User: The target is a DUF3320 domain-containing protein from Mycobacteriaceae, possibly just one domain of it: MIGSISVLDEIHTSYNRAHVVKIVESIIDAEGPVHRDRLAKLVAGAFSLGKVSESRKRAIQQVVPAEYSRADDREFYWPNGVHPGTWRTVRTSNRGEGRPIGEISLVEIGNAMRVAAEQTGGSAVDDLKREAMNLLGMTRMGSAVTLRLDQALERALAVGVLRQQPSGIFVVGSA

The starting minibinder is: MIVTDSRDLSEADKRALIAELERRYPPFAEVSAQVELEETLRMAFGIAKASGRPLDLDEVRRAAR

The two are predicted to dock like this:
């Protein structure tokens, strides 16, 4: 079986390791928090590699310096000095131009929900989800989007980004 | 005009396309300084394709003014 070392050798044949790491860091600085699959795709693109097999994806991901990983958001690489617990940014998109929902961190989705709650002074769950979708450029609430929104809301409540009042209304949390 | 290779591009257009890559990924400037122009362009085209953000020569030319 040709493994991850073979893929890395292809990359290093074209460039030294410092160049590979710099490209990885450039992507994370520009697009972080960035999903690990997307990072692998972009790195493969930079070296004109074909479709990214699971083996190639893992090989590229192994190049990523450990300081970009976060234990509380393991599917994403985060820029240095940026942390899930304190980051409150939402990178908005026009309708239909949004990133795939699975490639948006639950942290960012929760932040979009927080923006929605702030704008209204409090939102019911359906309005909260709809406005978060609008901010993120989603056009349809299919099952994958619904699941991801539910997961993001659950996380946001658990860490205090949002708070649910006894009435059932969601408001900005203290965190 | 969306461009996907360096054929028939002027030197100025090539540098403008690299500047757009560096605008999208600022730390990339260190990589492009150490790599031949044509190789940097191949990287730019590859990233543009993989990212889903095409390189539009008309937009790049306007930004270069």

Where do the two meet?

Model: The site is a helical surface, mainly target His19 to Glu31 and Arg38 to Ala46. Binder Tyr25, in a loop, lies against the first stretch, as do Pro27, Phe28, Val31 and Gln34 of binder helix 2. Binder helix 3 puts Met43 against target Tyr15 and Ile23, and covers the second stretch with Ile47, Ala50 and Ser51. All structures here, and the binding outcomes judged from them, are computed rather than measured.

User: Tell me whether Gly46Arg leaves the binder with better or worse predicted binding.

Model: Far worse. Binder Gly46, in helix 3, just grazes target Gly45 and Ala46, and with arginine there the binder has no reliable placement. Glycine lets helices approach closely, so a long, charged side chain probably lacks room. The starting design is kept.

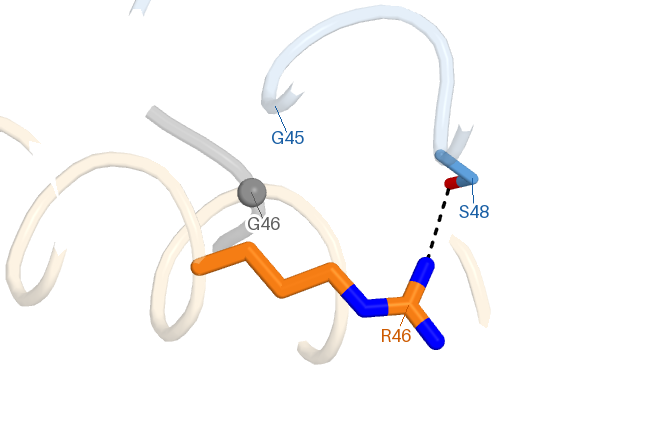
Gly46Arg near target Gly45 and Ser48, with the old side chain in gray, the new one in orange and target residues in blue. The close-ups each come from a single predicted structure, whose polar contacts are dashed; a bond that most other predictions lack is treated as absent in the text.

User: Does the Tyr25Phe variant weaken or strengthen the modelled association?

Model: It weakens it greatly and is dropped. From its loop, binder Tyr25 rests against target Ser26, Ile27, Ala30 and Glu31, and hydrogen-bonds to that glutamate. Phenylalanine keeps the ring but lacks the hydroxyl, and no convincing complex emerges. This suggests that the hydrogen bond matters in the starting design.

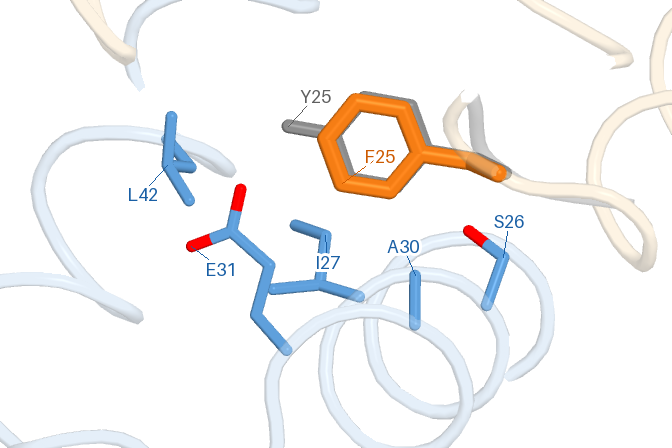
Tyr25Phe with target Ser26, Ile27, Ala30, Glu31 and Leu42.

User: Describe the change in predicted affinity resulting from Tyr25Leu.

Model: Predicted affinity falls steeply, so the starting design stays. Leucine is hydrophobic, which could suit target Ile27 and Ala30, but it offers neither a broad ring nor a hydrogen bond to target Glu31. The binder's position becomes too uncertain to say what the leucine touches.

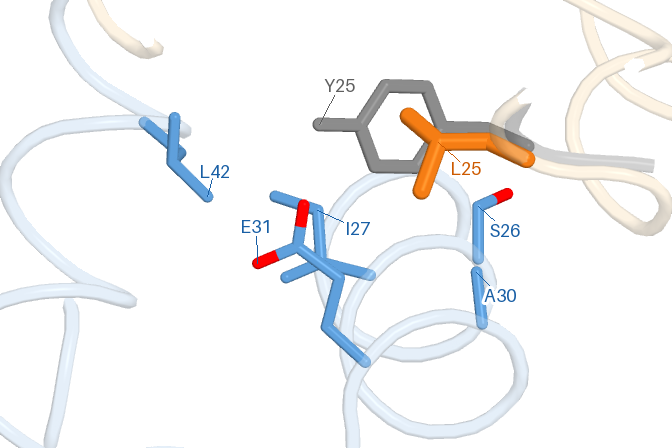
Tyr25Leu among target Ser26, Ile27, Ala30, Glu31 and Leu42.

User: Does Gln34Glu do anything to predicted binding at all?

Model: Yes, it is predicted to strengthen it greatly. Binder Gln34, in helix 2, lies against target His19 and hydrogen-bonds to it, whereas glutamate only brushes that histidine, so the contacts don't explain the gain. A negative charge may suit the neighbourhood of target His19 and Lys22, but that is an inference. The Glu34 variant becomes the best design so far.

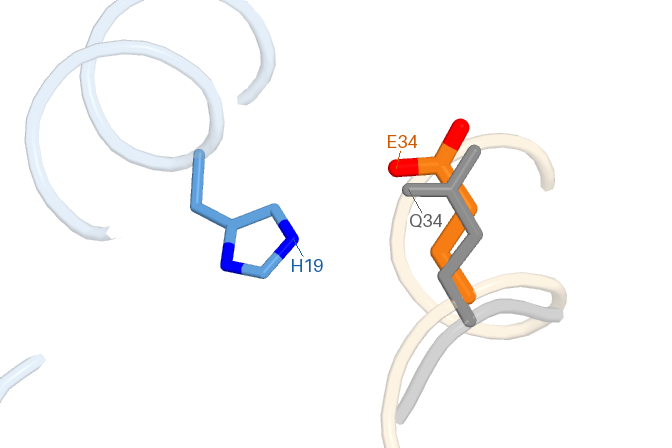
Gln34Glu beside target His19.

User: Help me understand the effect of Gly46Asn on how well the binder is expected to recognise the target.

Model: Predicted recognition suffers badly, and glycine stays. The light touch of binder Gly46 on target Gly45 and Ala46 gives way to a complex that cannot be modelled with confidence. Asparagine is neutral and much smaller than arginine, so the likely shared problem is having a side chain here at all.

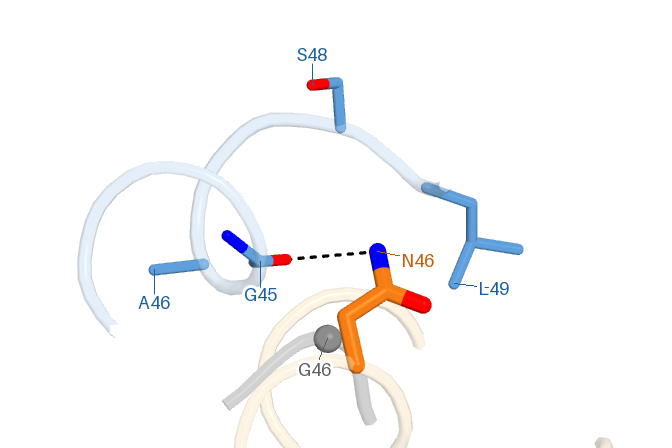
Gly46Asn with target Gly45, Ala46, Ser48 and Leu49.

User: Is Tyr25His predicted to bind better or worse than the best design so far?

Model: Much worse, so it is set aside. Histidine is aromatic and can donate a hydrogen bond, yet it yields no dependable bound arrangement. Being shorter and more polar than tyrosine, it may be unable to reach target Glu31 while also covering target Ile27 and Ala30.

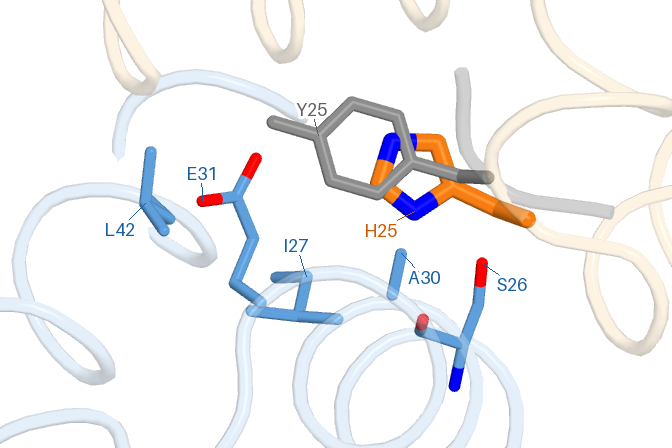
Tyr25His near target Ser26, Ile27, Ala30, Glu31 and Leu42.

User: Does Ala50Gly weaken or strengthen the computed association?

Model: It weakens it sharply, and alanine is retained. Binder Ala50, in helix 3, nestles against target Lys41 and Leu42, while the glycine variant finds no clear docking position. Removing the methyl group takes away nonpolar surface and tends to loosen a helix, and either could account for the result.

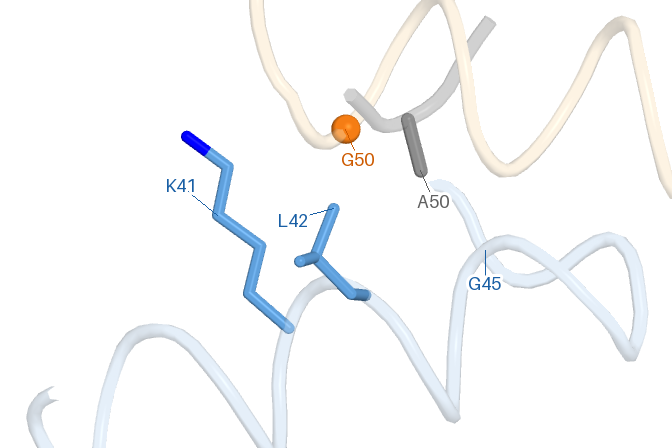
Ala50Gly beside target Lys41, Leu42 and Gly45.

User: How does predicted affinity change with Ala50Asn?

Model: It falls a long way, so this step is not carried forward. No trustworthy complex is predicted, leaving no new contacts to inspect. A larger, polar amide plausibly fits poorly where alanine's methyl meets target Leu42 and Lys41. Like glycine, asparagine also favors a helix less than alanine does.

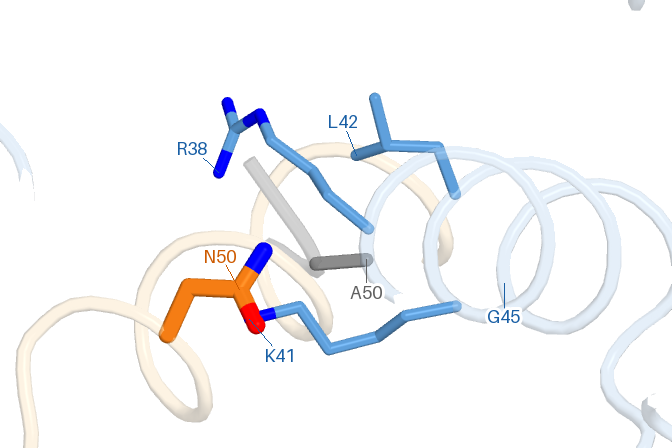
Ala50Asn laid onto the earlier design's pose, with target Arg38, Lys41, Leu42 and Gly45.

User: Does Ile47Asp make any difference to modelled binding?

Model: Yes, modelled binding is far weaker, and isoleucine stays. Binder Ile47, in helix 3, makes a hydrophobic contact with target Ala46, but with aspartate the binder cannot be placed reliably. Burying a carboxylate against a methyl group would strip away its water without supplying a polar partner, which is a likely cause.

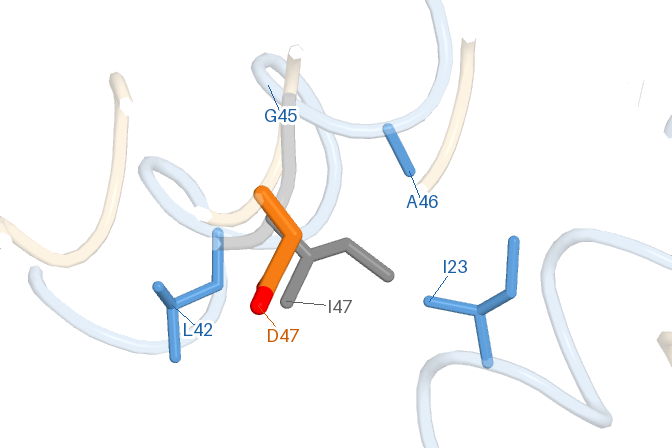
Ile47Asp laid onto the earlier design's pose, with target Ile23, Leu42, Gly45 and Ala46.

User: I wonder what Pro27Lys does to predicted recognition of the target.

Model: Predicted recognition improves greatly. Binder Pro27, in helix 2, sits against target Ser26 and Asp29. Lysine keeps both contacts and adds a salt bridge to Asp29 and a backbone hydrogen bond to Ser26. Unlike proline, it has a positive charge and a backbone NH, and either may contribute.

Elsewhere, binder Glu34 now leans on target Lys22 and binder Met43 on target Ile23, while binder Tyr25 loses its packing against target Ser26. The best design so far now carries both Lys27 and Glu34.

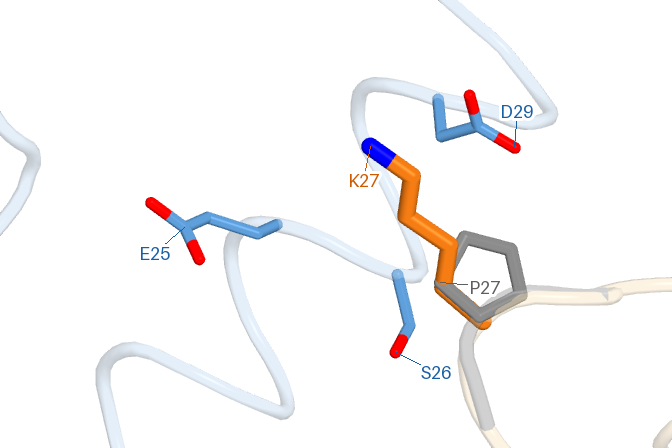
Pro27Lys with target Glu25, Ser26 and Asp29.

User: Tell me whether Met43Leu makes predicted binding better or worse.

Model: Neither; predicted binding looks about equal, and methionine is kept. Binder Met43, in helix 3, touches target Ile23 and Ala46. Leucine holds both and also reaches target Phe47, while binder Ala50 loses contact with target Lys41. This nonpolar patch seems to accept either hydrophobic side chain.

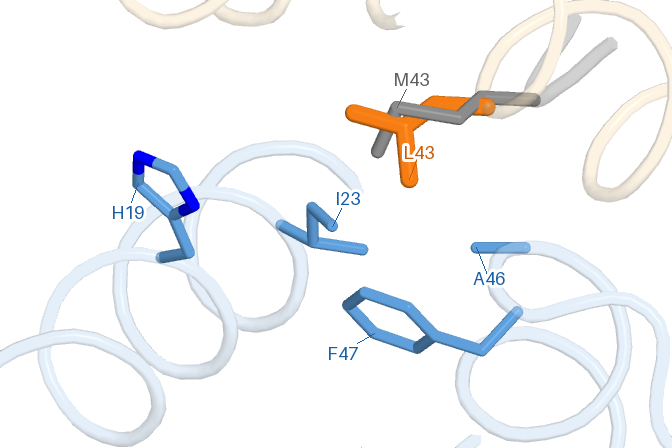
Met43Leu among target His19, Ile23, Ala46 and Phe47.

User: Does the Tyr25Lys variant weaken or strengthen the predicted association?

Model: It weakens it severely and is discarded. Binder Tyr25 covers target Ile27, Ala30 and Glu31 and still hydrogen-bonds to Glu31. Lysine could in principle pair with that glutamate, but no credible bound structure appears. A flexible, charged chain is probably a poor replacement over the nonpolar part of the patch.

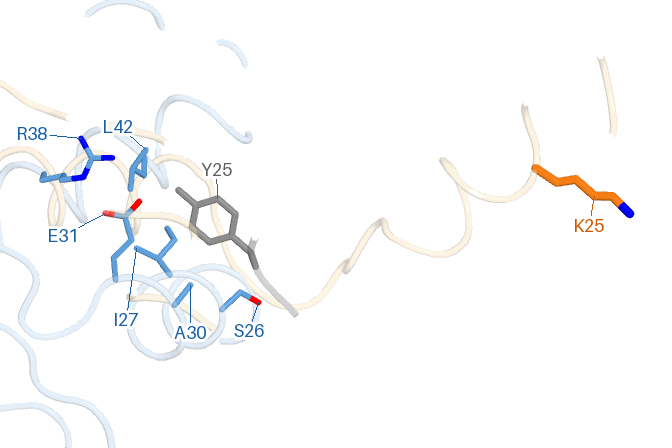
Tyr25Lys laid onto the earlier design's pose, with target residues including Ile27, Ala30 and Glu31.

User: Describe what happens to predicted affinity with Lys27Trp.

Model: Predicted affinity drops heavily, so lysine stays. The salt bridge to target Asp29 and this residue's backbone hydrogen bond to target Ser26 disappear, and the binder shifts. Tryptophan lies against target Ser26, Ile27, Ala30 and Leu42 and hydrogen-bonds to target Glu31, while binder Tyr25 loses its hold on Ile27 and Ala30 and its bond to Glu31.

The large ring appears to compete for tyrosine's place. New contacts from binder Val31 to target Ile23 and from binder Ile47 to target Gly45 evidently don't compensate.

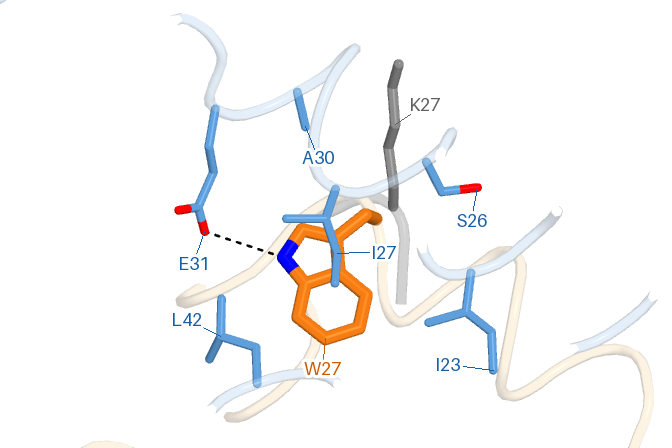
Lys27Trp, with the old binder laid onto the new pose, near target Ser26, Ile27, Ala30, Glu31 and Leu42.

User: Does Val35His do anything to computed binding?

Model: Not really, it is predicted to be neutral, and valine remains. Binder Val35, in a loop, only skims target His19. Histidine makes fuller contact with it, and binder Met43 trades target Ile23 for His19. The contacts seem to be rearranged without a net benefit.

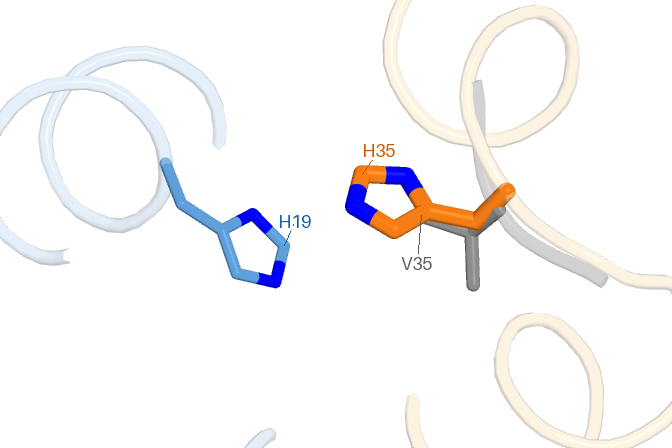
Val35His beside target His19.

User: Help me understand how Asp58Glu affects modelled recognition.

Model: Modelled recognition looks essentially the same, and the substitution is not adopted. Binder position 58 is in helix 4, where neither acid makes a lasting contact with the target, so a small effect is unsurprising. Binder Glu34 loses its packing against target Lys22 at no apparent cost.

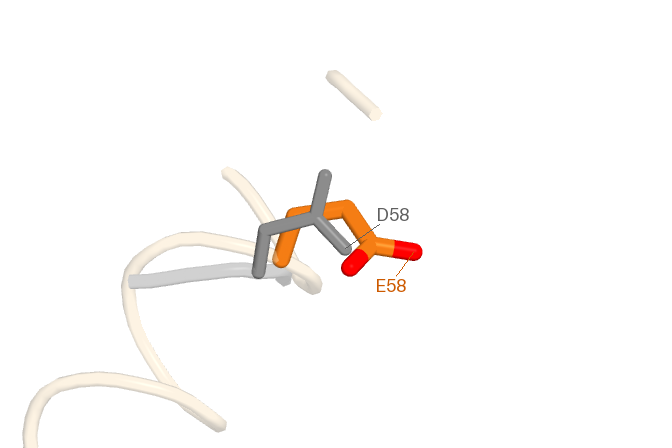
Asp58Glu, with no target residue close enough to be drawn.

User: With Lys27 present, is Ala50Asn predicted to bind better or worse than the best design so far?

Model: Far worse again, so alanine stays. This time the binder settles in a shifted position, with asparagine against target Arg38 instead of alanine's partners, target Lys41 and Leu42. Together with the glycine result, this suggests a close fit that suits a methyl group.

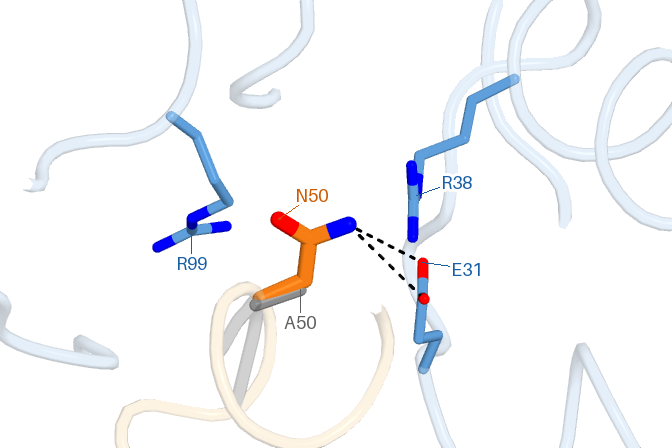
Ala50Asn, with the old binder laid onto the new pose, near target Glu31, Arg38 and Arg99.

User: Does Glu34Gln weaken or strengthen the modelled association?

Model: It does neither, and glutamate is kept. Binder Glu34 rests on target Lys22 and forms a salt bridge with it, while the restored glutamine hydrogen-bonds to the same lysine. The charge made a large predicted difference in the starting design, so perhaps Lys27 now secures helix 2 well enough for a neutral partner to suffice.

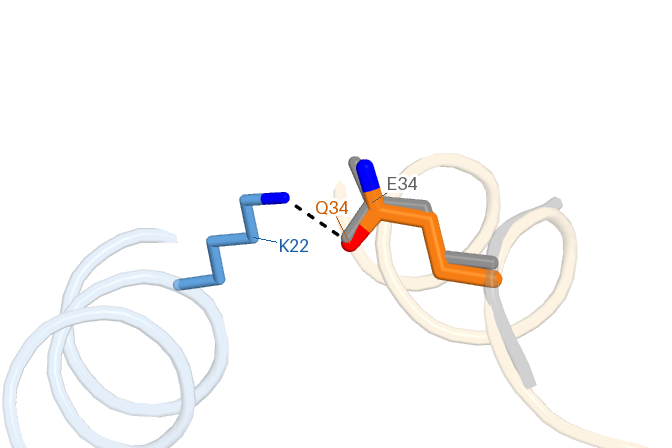
Glu34Gln beside target Lys22.

User: What change in predicted affinity comes from Tyr25Leu on the best design so far?

Model: Predicted affinity holds steady, and tyrosine stays. Leucine keeps the contacts with target Ile27 and Ala30 and adds target Ser26, but gives up target Glu31. Binder Lys27 and Phe28 also lose their backbone hydrogen bonds to Ser26.

The same substitution was very damaging in the starting design. With Lys27 and Glu34 present, hydrophobic packing at this position may be enough, though this step cannot show which of the two provides the tolerance.

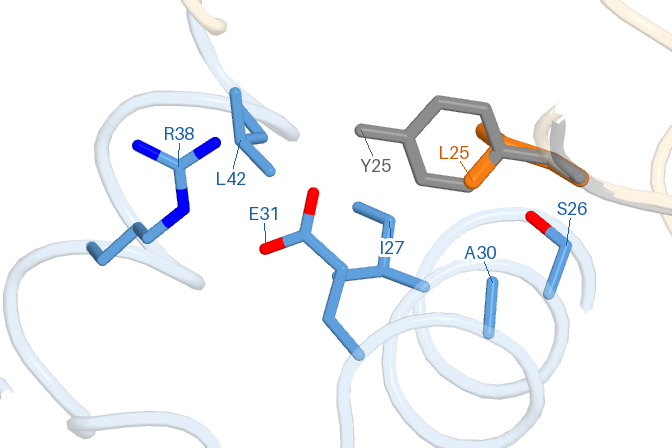
Tyr25Leu with target Ser26, Ile27, Ala30, Glu31, Arg38 and Leu42.

User: Which design comes out best overall?

Model: The one carrying Pro27Lys and Gln34Glu, which is predicted to bind far better than the start and has a confidently modelled interface: MIVTDSRDLSEADKRALIAELERRYPKFAEVSAEVELEETLRMAFGIAKASGRPLDLDEVRRAAR

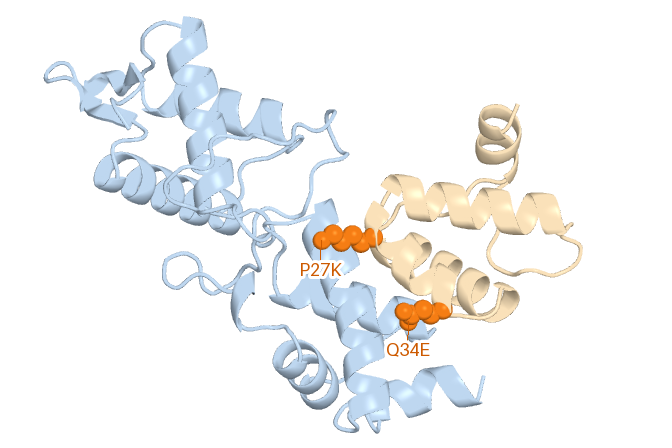
The whole final complex, with the target in pale blue, the binder in pale orange and the Pro27Lys and Gln34Glu side chains as orange spheres.

User: What does this target want from a binder?

Model: The predictions favor complementary polar groups on binder helix 2. Lysine at position 27 pairs with target Asp29, and its backbone, like that of binder Phe28, bonds to target Ser26. Binder Val31 and Glu34 meet target Lys22, although glutamine serves about equally at 34 once Lys27 is present. At binder position 25, tyrosine is the dependable choice for target Ile27, Ala30 and Glu31, and leucine matches it only in the improved design.

On binder helix 3, they favor a close, largely nonpolar fit: methionine or leucine at 43 for target Ile23 and Ala46, glycine at 46, isoleucine at 47 for target Ala46, and alanine at 50 for target Lys41 and Leu42. Binder Ser51 adds a backbone hydrogen bond with target Arg38.

In the binder, the predictions argue against added bulk at 46, aspartate at 47, glycine or asparagine at 50, tryptophan at 27, and phenylalanine, histidine or lysine at 25. Each preference is best read alongside the rest of the interface, since a residue that matters greatly in one design can be replaceable in another.